The surface that this binder covers is an exposed β-strand flanked by two largely hydrophobic helices, with a more polar loop beyond the strand's end. It belongs to an SDR family oxidoreductase from Acidovorax, possibly just one domain of the protein.

Target sequence: MHLQGRQRLLAAALMLVSAGMAAAYGPMGVRVNAVNPGATHTERLQSGLQATARMLNISEAEALAQATRKVPLGRLARPEEVADVVLFLASGRASYVTGVVLTMDGAATPMVV

Starting binder sequence: MKETIDVVIVAFPDEDFDAEALEKYLSAYGVSNEDEDEEEKELEKEARRLLKELVPDENQYILFYRRRN

Here is the predicted structure of the unmutated complex.
Amino acid sequence: MHLQGRQRLLAAALMLVSAGMAAAYGPMGVRVNAVNPGATHTERLQSGLQATARMLNISEAEALAQATRKVPLGRLARPEEVADVVLFLASGRASYVTGVVLTMDGAATPMVV
Amino acid sequence: MKETIDVVIVAFPDEDFDAEALEKYLSAYGVSNEDEDEEEKELEKEARRLLKELVPDENQYILFYRRRN
């Protein structure tokens, strides 16, 4: 199973589990949601960008720009941005939101079709 | 009273995802990946049971909990 197919299976599993558990546990005051992030700007990714910059003799900013060319937002999410979405879903500001999967990949994977 | 449990399942779609960084940021706001009581233990058990049928590798996701008053 290549990476793209694995990601689609994981997303489908999240959809089924979130919806199923939200329905089963909602009467008990439990909300269940999921977040499906894209690639994030982590220390591990940063280390890989540094290696790429050295090999290509370009700046780290240029290496990052190459890595994000297909991300419409023009960058990767930071870990705290993923955490902010989790906090929103885990808060009273999302009190009617349950049974959903939120994809936050900067629109890198258009899932409409 | 009104006490709610919020469960958020976070997927790890690639090997570059840093779950430890996420756990650290979230713990500062009272959101934990540790099931501390029987209700959270039951929710984790059920979530993992359902997810395992489609996603055998448990390293591809993590569950977070928050109890609100």
């Amino acid at each position: 199973m290549h990476l793209q197919g694995r990601q689609r299976l994981l997303a489908a599993a999240l959809m089924l589990v979130s919806a199923g558990m939200a329905a089963a546990y909602g009467p008990m005051g439990v909300r269940v949601n999921a977040v499906n992030p894209g690639a994030t700007h982590t220390e591990r990714l940063q280390s890989g960008l540094q290696a790429t910059a050295r090999m290509l003799n370009i700046s780290e900013a240029e290496a990052l720009a190459q890595a994000t060319r297909k991300v419409p937002l023009g960058r990767l999410a930071r870990p705290e941005e993923v955490a902010d979405v989790v906090l929103f879903l885990a808060s009273g500001r999302a009190s009617y939101v349950t049974g959903v999967v939120l994809t936050m990949d900067g629109a890198a994977t258009p899932m409409v079709v | 009273m009104k006490e709610t449990i919020d469960v958020v399942i976070v997927a790890f779609p690639d090997e570059d995802f840093d779950a430890e960084a996420l756990e650290k940021y979230l713990s500062a706001y009272g959101v934990s990946n540790e099931d501390e009581d029987e209700e959270e233990k039951e929710l984790e058990k059920e979530a993992r049971r359902l997810l395992k049928e489609l996603v055998p590798d448990e390293n591809q996701y993590i569950l977070f909990y928050r109890r609100r008053n």

The starting design, a 69-residue minibinder, pairs its first strand with the target's strand and lays a helix on either side. All structures and outcomes here are computed predictions, plausible but never checked by measurement. Each round makes one or more swaps in the current lead, the best binder so far, and is judged against it.

Problem: Binder Ile5 pairs its backbone with target Gly29 and Arg31 and packs against Val30. Binder Ala47 meets target Met21, and binder Arg68 touches target Ser91 near the like-charged Arg31. Do p.Ile5Val, p.Ala47Met and p.Arg68Leu together disrupt association?

Solution: Yes, association is predicted to be severely disrupted. Binder Met47 reaches target Val32 and the charge repulsion is gone, but binder positions 5 and 43 lose target Val30, and binder Leu50 loses target Val17. Disturbed hydrophobic packing may be responsible, though no single swap can be blamed.

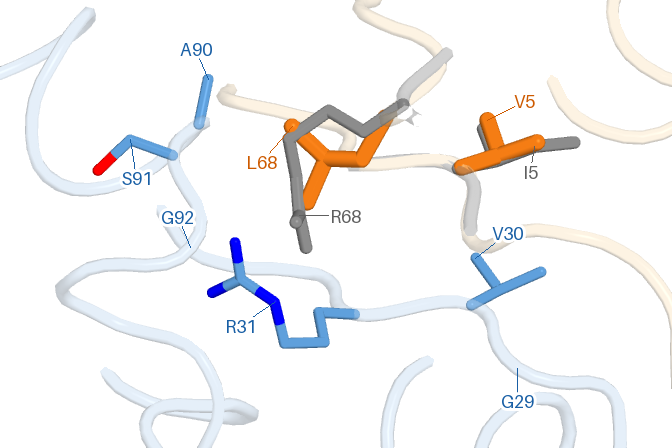
The p.Ile5Val and p.Arg68Leu swaps near target Val30, Arg31 and Ser91, with old side chains gray, new ones orange and target residues blue. These views use one predicted model apiece and draw its polar contacts as dashes; the discussion ignores those that don't recur across predictions.

Problem: Binder Glu15, in a loop, hydrogen-bonds through its backbone to target Arg44. Should I expect p.Glu15Asp to boost binding?

Solution: No, expect essentially no change. Aspartate keeps both the charge and the bond, which probably depends little on side-chain length. The starting design remains the current lead.

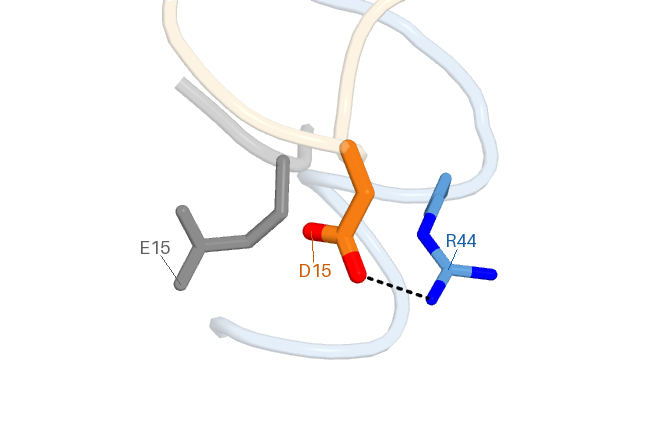
The p.Glu15Asp swap beside target Arg44.

Problem: Binder Tyr29, in the first helix, rests on target Leu87. If we introduced p.Tyr29Arg, should we expect the binder to improve?

Solution: No, expect no meaningful change. Arginine still covers target Leu87, its aliphatic stem presumably standing in for the ring. The swap is not kept.

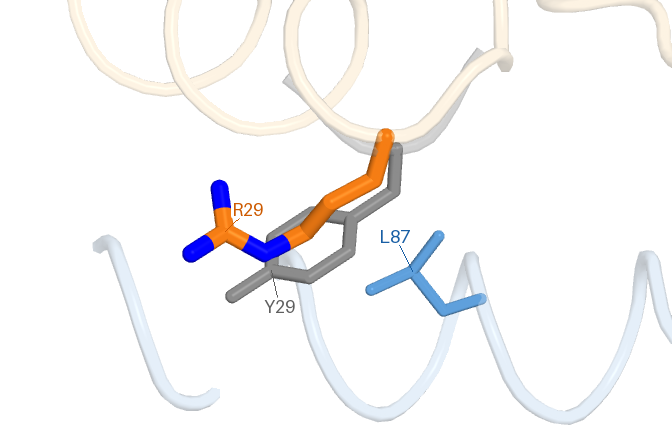
The p.Tyr29Arg swap beside target Leu87.

Problem: Binder Gln60, on the second strand, grazes target Arg6 and Leu10. Comment on whether p.Gln60Tyr favours or disfavours binding.

Solution: It is predicted to do neither. Tyrosine only brushes target Arg6, so the position seems too peripheral for a ring to add much. The current lead stands.

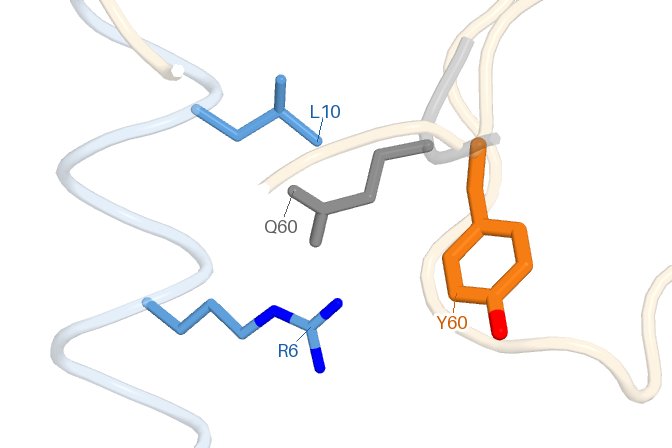
The p.Gln60Tyr swap with target Arg6 and Leu10.

Problem: Binder Glu42, in the second helix, makes only glancing contact with target Tyr25. Determine whether binding rises after p.Glu42Ala.

Solution: No, predicted binding stays flat. Alanine has no lasting target contact, suggesting that the glutamate contributes little. The swap is set aside.

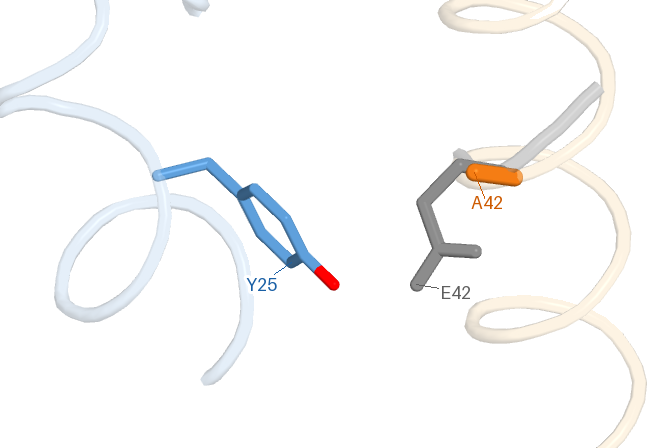
The p.Glu42Ala swap near target Tyr25.

Problem: Binder Pro13, just past the first strand, sits against target Pro37. Does p.Pro13Glu disrupt association?

Solution: No, modelled association is about the same. Glutamate leaves target Pro37 to lie against and hydrogen-bond with target Gln7, apparently an even trade. The current lead is unchanged.

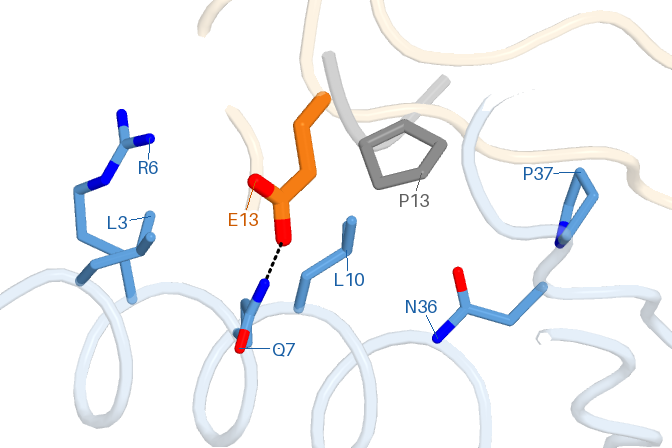
The p.Pro13Glu swap among target Arg6, Gln7, Leu10 and Pro37.

Problem: Binder Val10, on the paired strand, also touches target Pro37. Should I expect p.Val10Tyr to boost binding?

Solution: No, expect a steep decline. Tyrosine adds contacts with target Val35 and Val82, while neighbouring binder Ala11 exchanges target Asn36 for Leu14. That shift also occurs harmlessly with p.Pro13Glu, so the likelier cause is a ring too bulky for a space that suits valine. The swap is dropped.

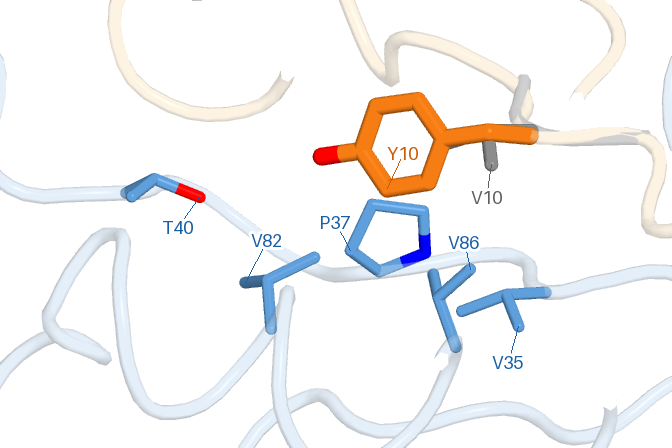
The p.Val10Tyr swap with target Val35, Pro37 and Val82.

Problem: Binder Pro13 meets target Pro37, and binder Leu22, in the first helix, packs against target Val82 and Ala83. Binder Arg66 lies on target Ala90 and hydrogen-bonds to its backbone. If we introduced p.Pro13Ala, p.Leu22Ala and p.Arg66His, should we expect improvement?

Solution: No, expect a decline. Binder Ala13 finds target Arg6 and Gln7, but binder Ala22 loses contact and His66 hardly reaches target Ala90. Binder Asp16 and Phe17 also release target Thr42 and Thr40. Any of these losses could contribute, and none of the swaps is kept.

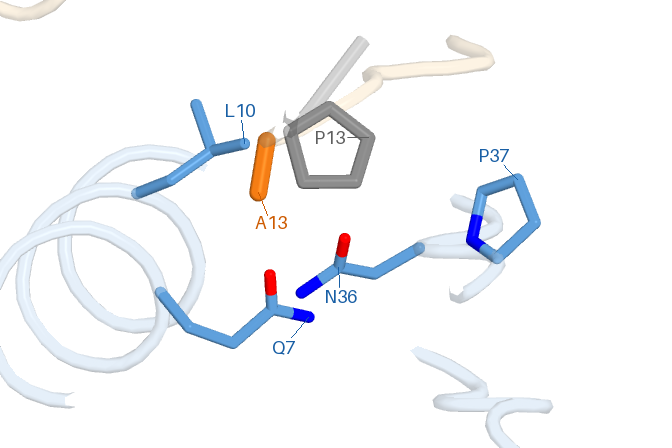
The p.Pro13Ala swap with target Gln7, Leu10 and Pro37.

Problem: Binder Glu3 and Glu42 skim target Gly29 and Tyr25, respectively, while binder Leu43 packs against target Met21, Tyr25 and Val30. Comment on whether p.Glu3Gln, p.Glu42Gln and p.Leu43Phe together favour or disfavour binding.

Solution: The model suggests they do neither. Binder Gln3 settles on target Gly29, Gln42 stays marginal, and Phe43 extends to target Val32. Losses, including binder Ile5's backbone bond to target Gly29, may offset these gains. The current lead stays.

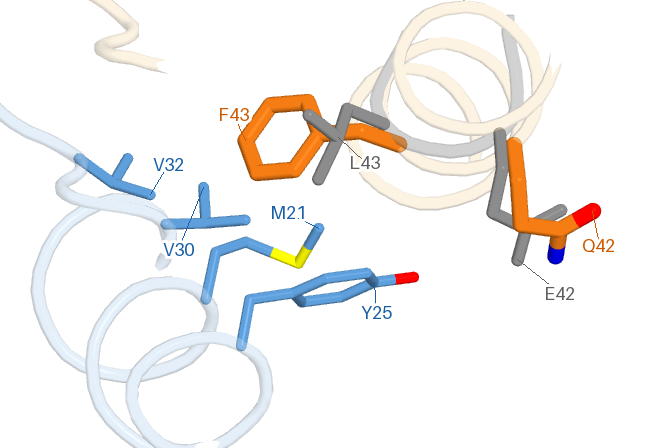
The p.Leu43Phe and p.Glu42Gln swaps with target Met21, Tyr25, Val30 and Val32.

Problem: Binder Leu22 covers target Val82 and Ala83. Determine whether binding rises after p.Leu22Lys.

Solution: No, predicted binding falls, and the swap is discarded. Lysine makes no steady target contact, and binder Asp16 and Phe17 again release target Thr42 and Thr40. Since the Ala22 variant shows the same losses, a sizeable hydrophobic residue here probably helps seat the preceding binder loop.

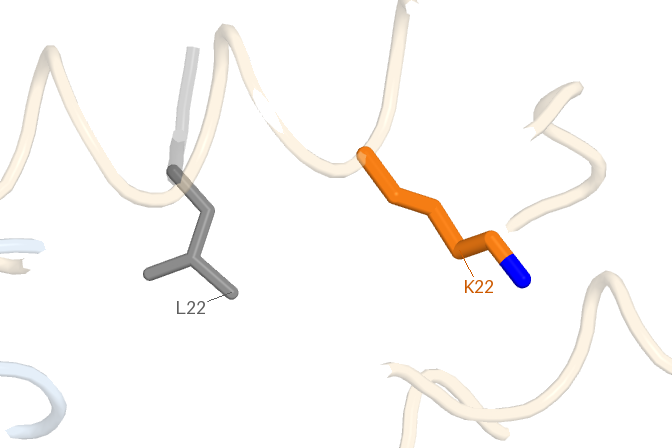
The p.Leu22Lys swap, with the old binder laid onto the new pose and no target residue near enough to draw.

Problem: Binder Leu54, at the end of the second helix, touches target Ala13. Does p.Leu54Ile disrupt association?

Solution: No, association is predicted to be unaffected. Isoleucine keeps target Ala13 and adds Leu9, so either isomer seems to suit this nonpolar patch. The current lead is retained.

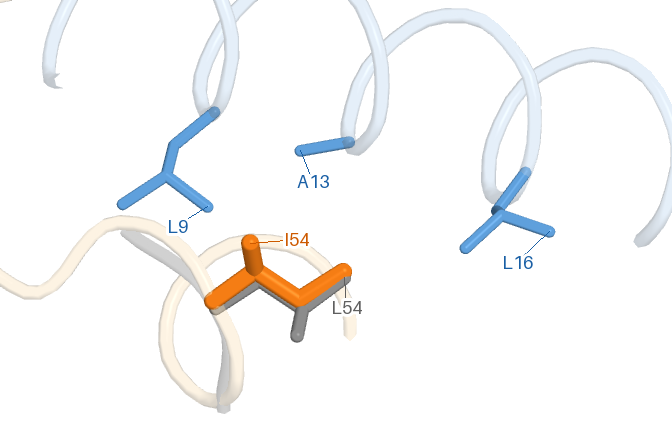
The p.Leu54Ile swap with target Leu9, Ala13 and Leu16.

Problem: Binder Asp16, in the loop, forms a backbone hydrogen bond to target Thr42. Should I expect p.Asp16Asn to boost binding?

Solution: Yes, a boost is predicted. Asparagine preserves the bond and also packs against target Arg44 and Leu45, while binder Pro13 gains target Ala39. A neutral amide is cheaper to shield from water than a carboxylate, which may let the loop settle closer. This design becomes the current lead.

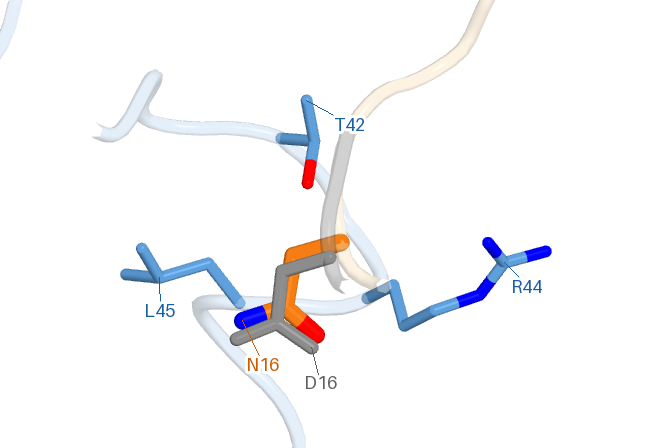
The p.Asp16Asn swap with target Thr42, Arg44 and Leu45.

Problem: Binder Val31, in the loop after the first helix, lightly touches target Val86, Leu87 and Ala90 in the current lead. If we introduced p.Val31Phe, should we expect improvement?

Solution: No, expect a decline. Phenylalanine packs against these same residues, while binder Gln60 loses target Arg6. The contacts offer no clear explanation, though the ring may crowd the site. The swap is not carried forward.

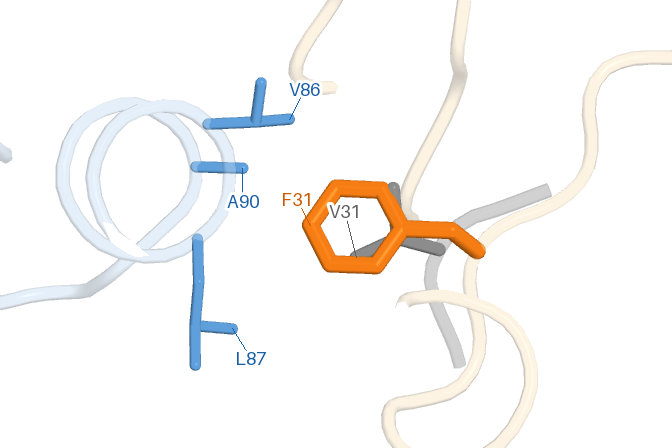
The p.Val31Phe swap with target Val86, Leu87 and Ala90.

Problem: In the current lead, binder Pro13 lies along target Pro37, Gly38 and Ala39, with a backbone bond to target Gln7. Binder loop residues Glu36 and Glu58 have no stable target contact. Comment on whether p.Pro13Glu, p.Glu36Leu and p.Glu58Leu together favour or disfavour binding.

Solution: They are predicted to favour it, and all three join the current lead. Binder Glu13 forms a salt bridge with target Arg6, and both Glu13 and binder Leu58 pack against target Leu10. Binder Asp14 gains target Ala39 and a hydrogen bond to Thr40's backbone, while binder Leu36 remains out of contact. Charge pairing and hydrophobic cover are plausible causes, but the credit cannot be divided, and p.Pro13Glu alone was neutral in the starting design.

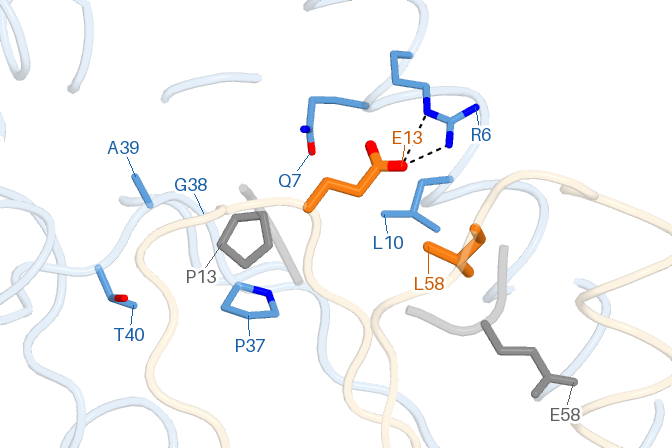
The p.Pro13Glu and p.Glu58Leu swaps with target Arg6, Leu10 and Pro37 to Thr40.

Problem: Binder Asp6 forms a salt bridge with target Arg31 and, like binder Val31, touches target Ala90. Binder Asp14 meets target Ala39 and bonds to Thr40's backbone. Determine whether binding rises after p.Asp6Trp, p.Asp14Tyr and p.Val31Ser.

Solution: No, predicted binding falls sharply. Binder Trp6 lies on target Arg31 without the salt bridge, binder Tyr14 meets target Gly38 and Ala39 without the hydrogen bond, and binder Ser31 loses contact. The missing polar links may matter, but their separate costs are unknown. The current lead holds.

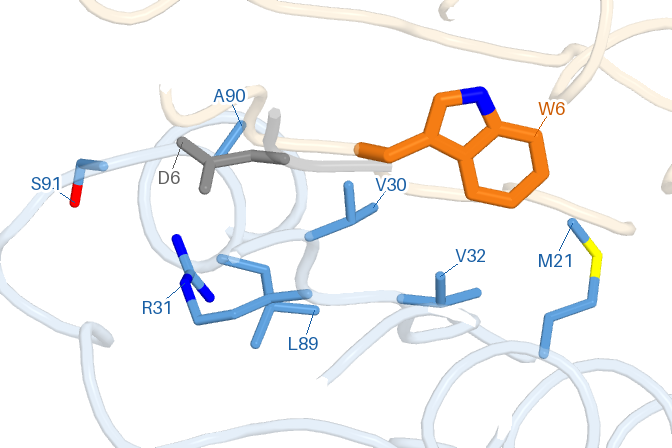
The p.Asp6Trp swap with target Val30, Arg31 and Ala90.

Problem: Binder Tyr29 still rests on target Leu87. Does p.Tyr29His disrupt association?

Solution: No, computed association is essentially unchanged. Histidine maintains the contact, as arginine does, so quite different side chains seem able to cover this leucine. The swap is not adopted.

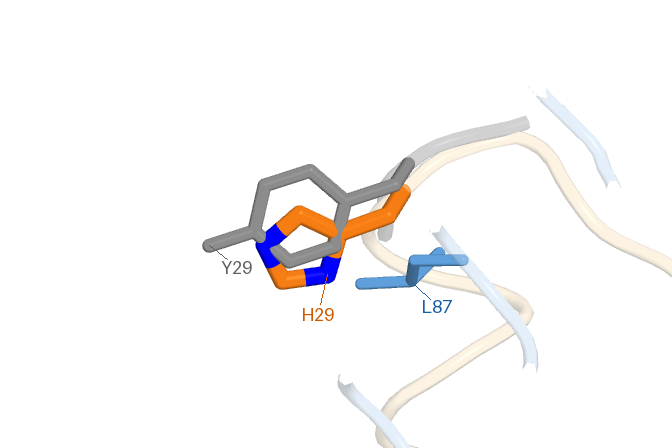
The p.Tyr29His swap beside target Leu87.

Problem: Binder Val7 pairs its backbone with target Arg31 and Asn33 and packs against Val32. Binder Val8 meets target Val86, Leu89 and Ala90, and binder Asn16 engages target Thr42, Arg44 and Leu45. Should I expect p.Val7Ser, p.Val8Leu and p.Asn16Tyr to boost binding?

Solution: No, expect a large decline. The model cannot place this binder reliably, so its contacts are unknown. Replacing two strand-favouring valines might undermine the pairing, but the loop swap could also be responsible. All three are rejected.

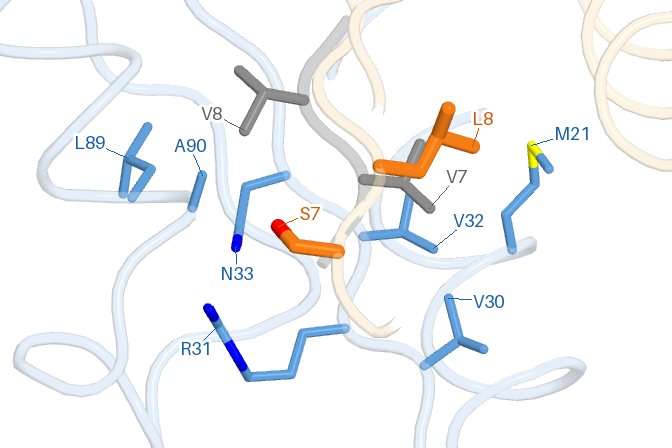
The p.Val8Leu and p.Val7Ser swaps with target Arg31, Val32, Asn33, Leu89 and Ala90.

The best design overall carries p.Pro13Glu, p.Asp16Asn, p.Glu36Leu and p.Glu58Leu. It is predicted to bind far better than the starting design, with a confidently modelled interface.

Final binder sequence: MKETIDVVIVAFEDENFDAEALEKYLSAYGVSNEDLDEEEKELEKEARRLLKELVPDLNQYILFYRRRN

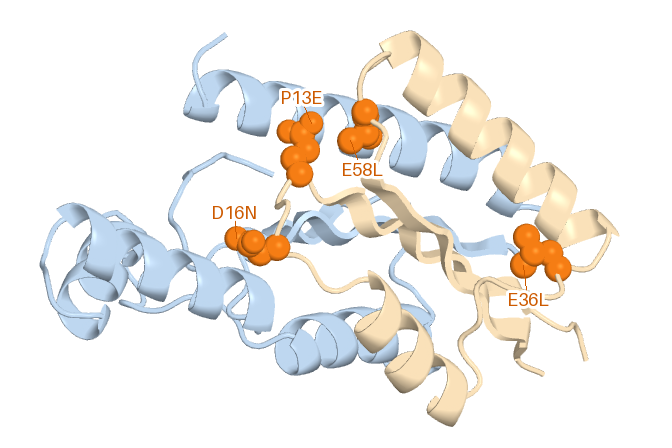
The whole final complex, with the target pale blue, the binder pale orange and side chains that differ from the start as orange spheres.

For this target, the predictions favour a binder strand at positions 5 to 11 that pairs with target Gly29 to Val35. It carries compact hydrophobic side chains, notably valines at 7, 8 and 10, plus Asp6 opposite target Arg31. On one flank, binder Leu22 and Leu26 cover the target helix around Ala83, with a small hydrophobic residue at 31 and Arg66 beside target Ala90. On the other, nonpolar residues at binder positions 43, 47, 50, 51 and 54 cover the target helix from Ala13 to Tyr25.

At the strand's far end, the best-supported gain is neutral Asn16 on the binder against target Thr42, Arg44 and Leu45. The favoured combination also places binder Glu13 by target Arg6 and binder Leu58 on target Leu10. Binder positions 15, 29, 42, 54 and 60 tolerate the substitutions tried. The predictions argue against aromatic bulk at binder positions 10 and 31 and against lysine at 22, even where a larger side chain adds contacts. Less certainly, since those swaps come in groups, they discourage altering binder residues 5 to 8 or giving up the polar links of binder Asp14 and Arg66.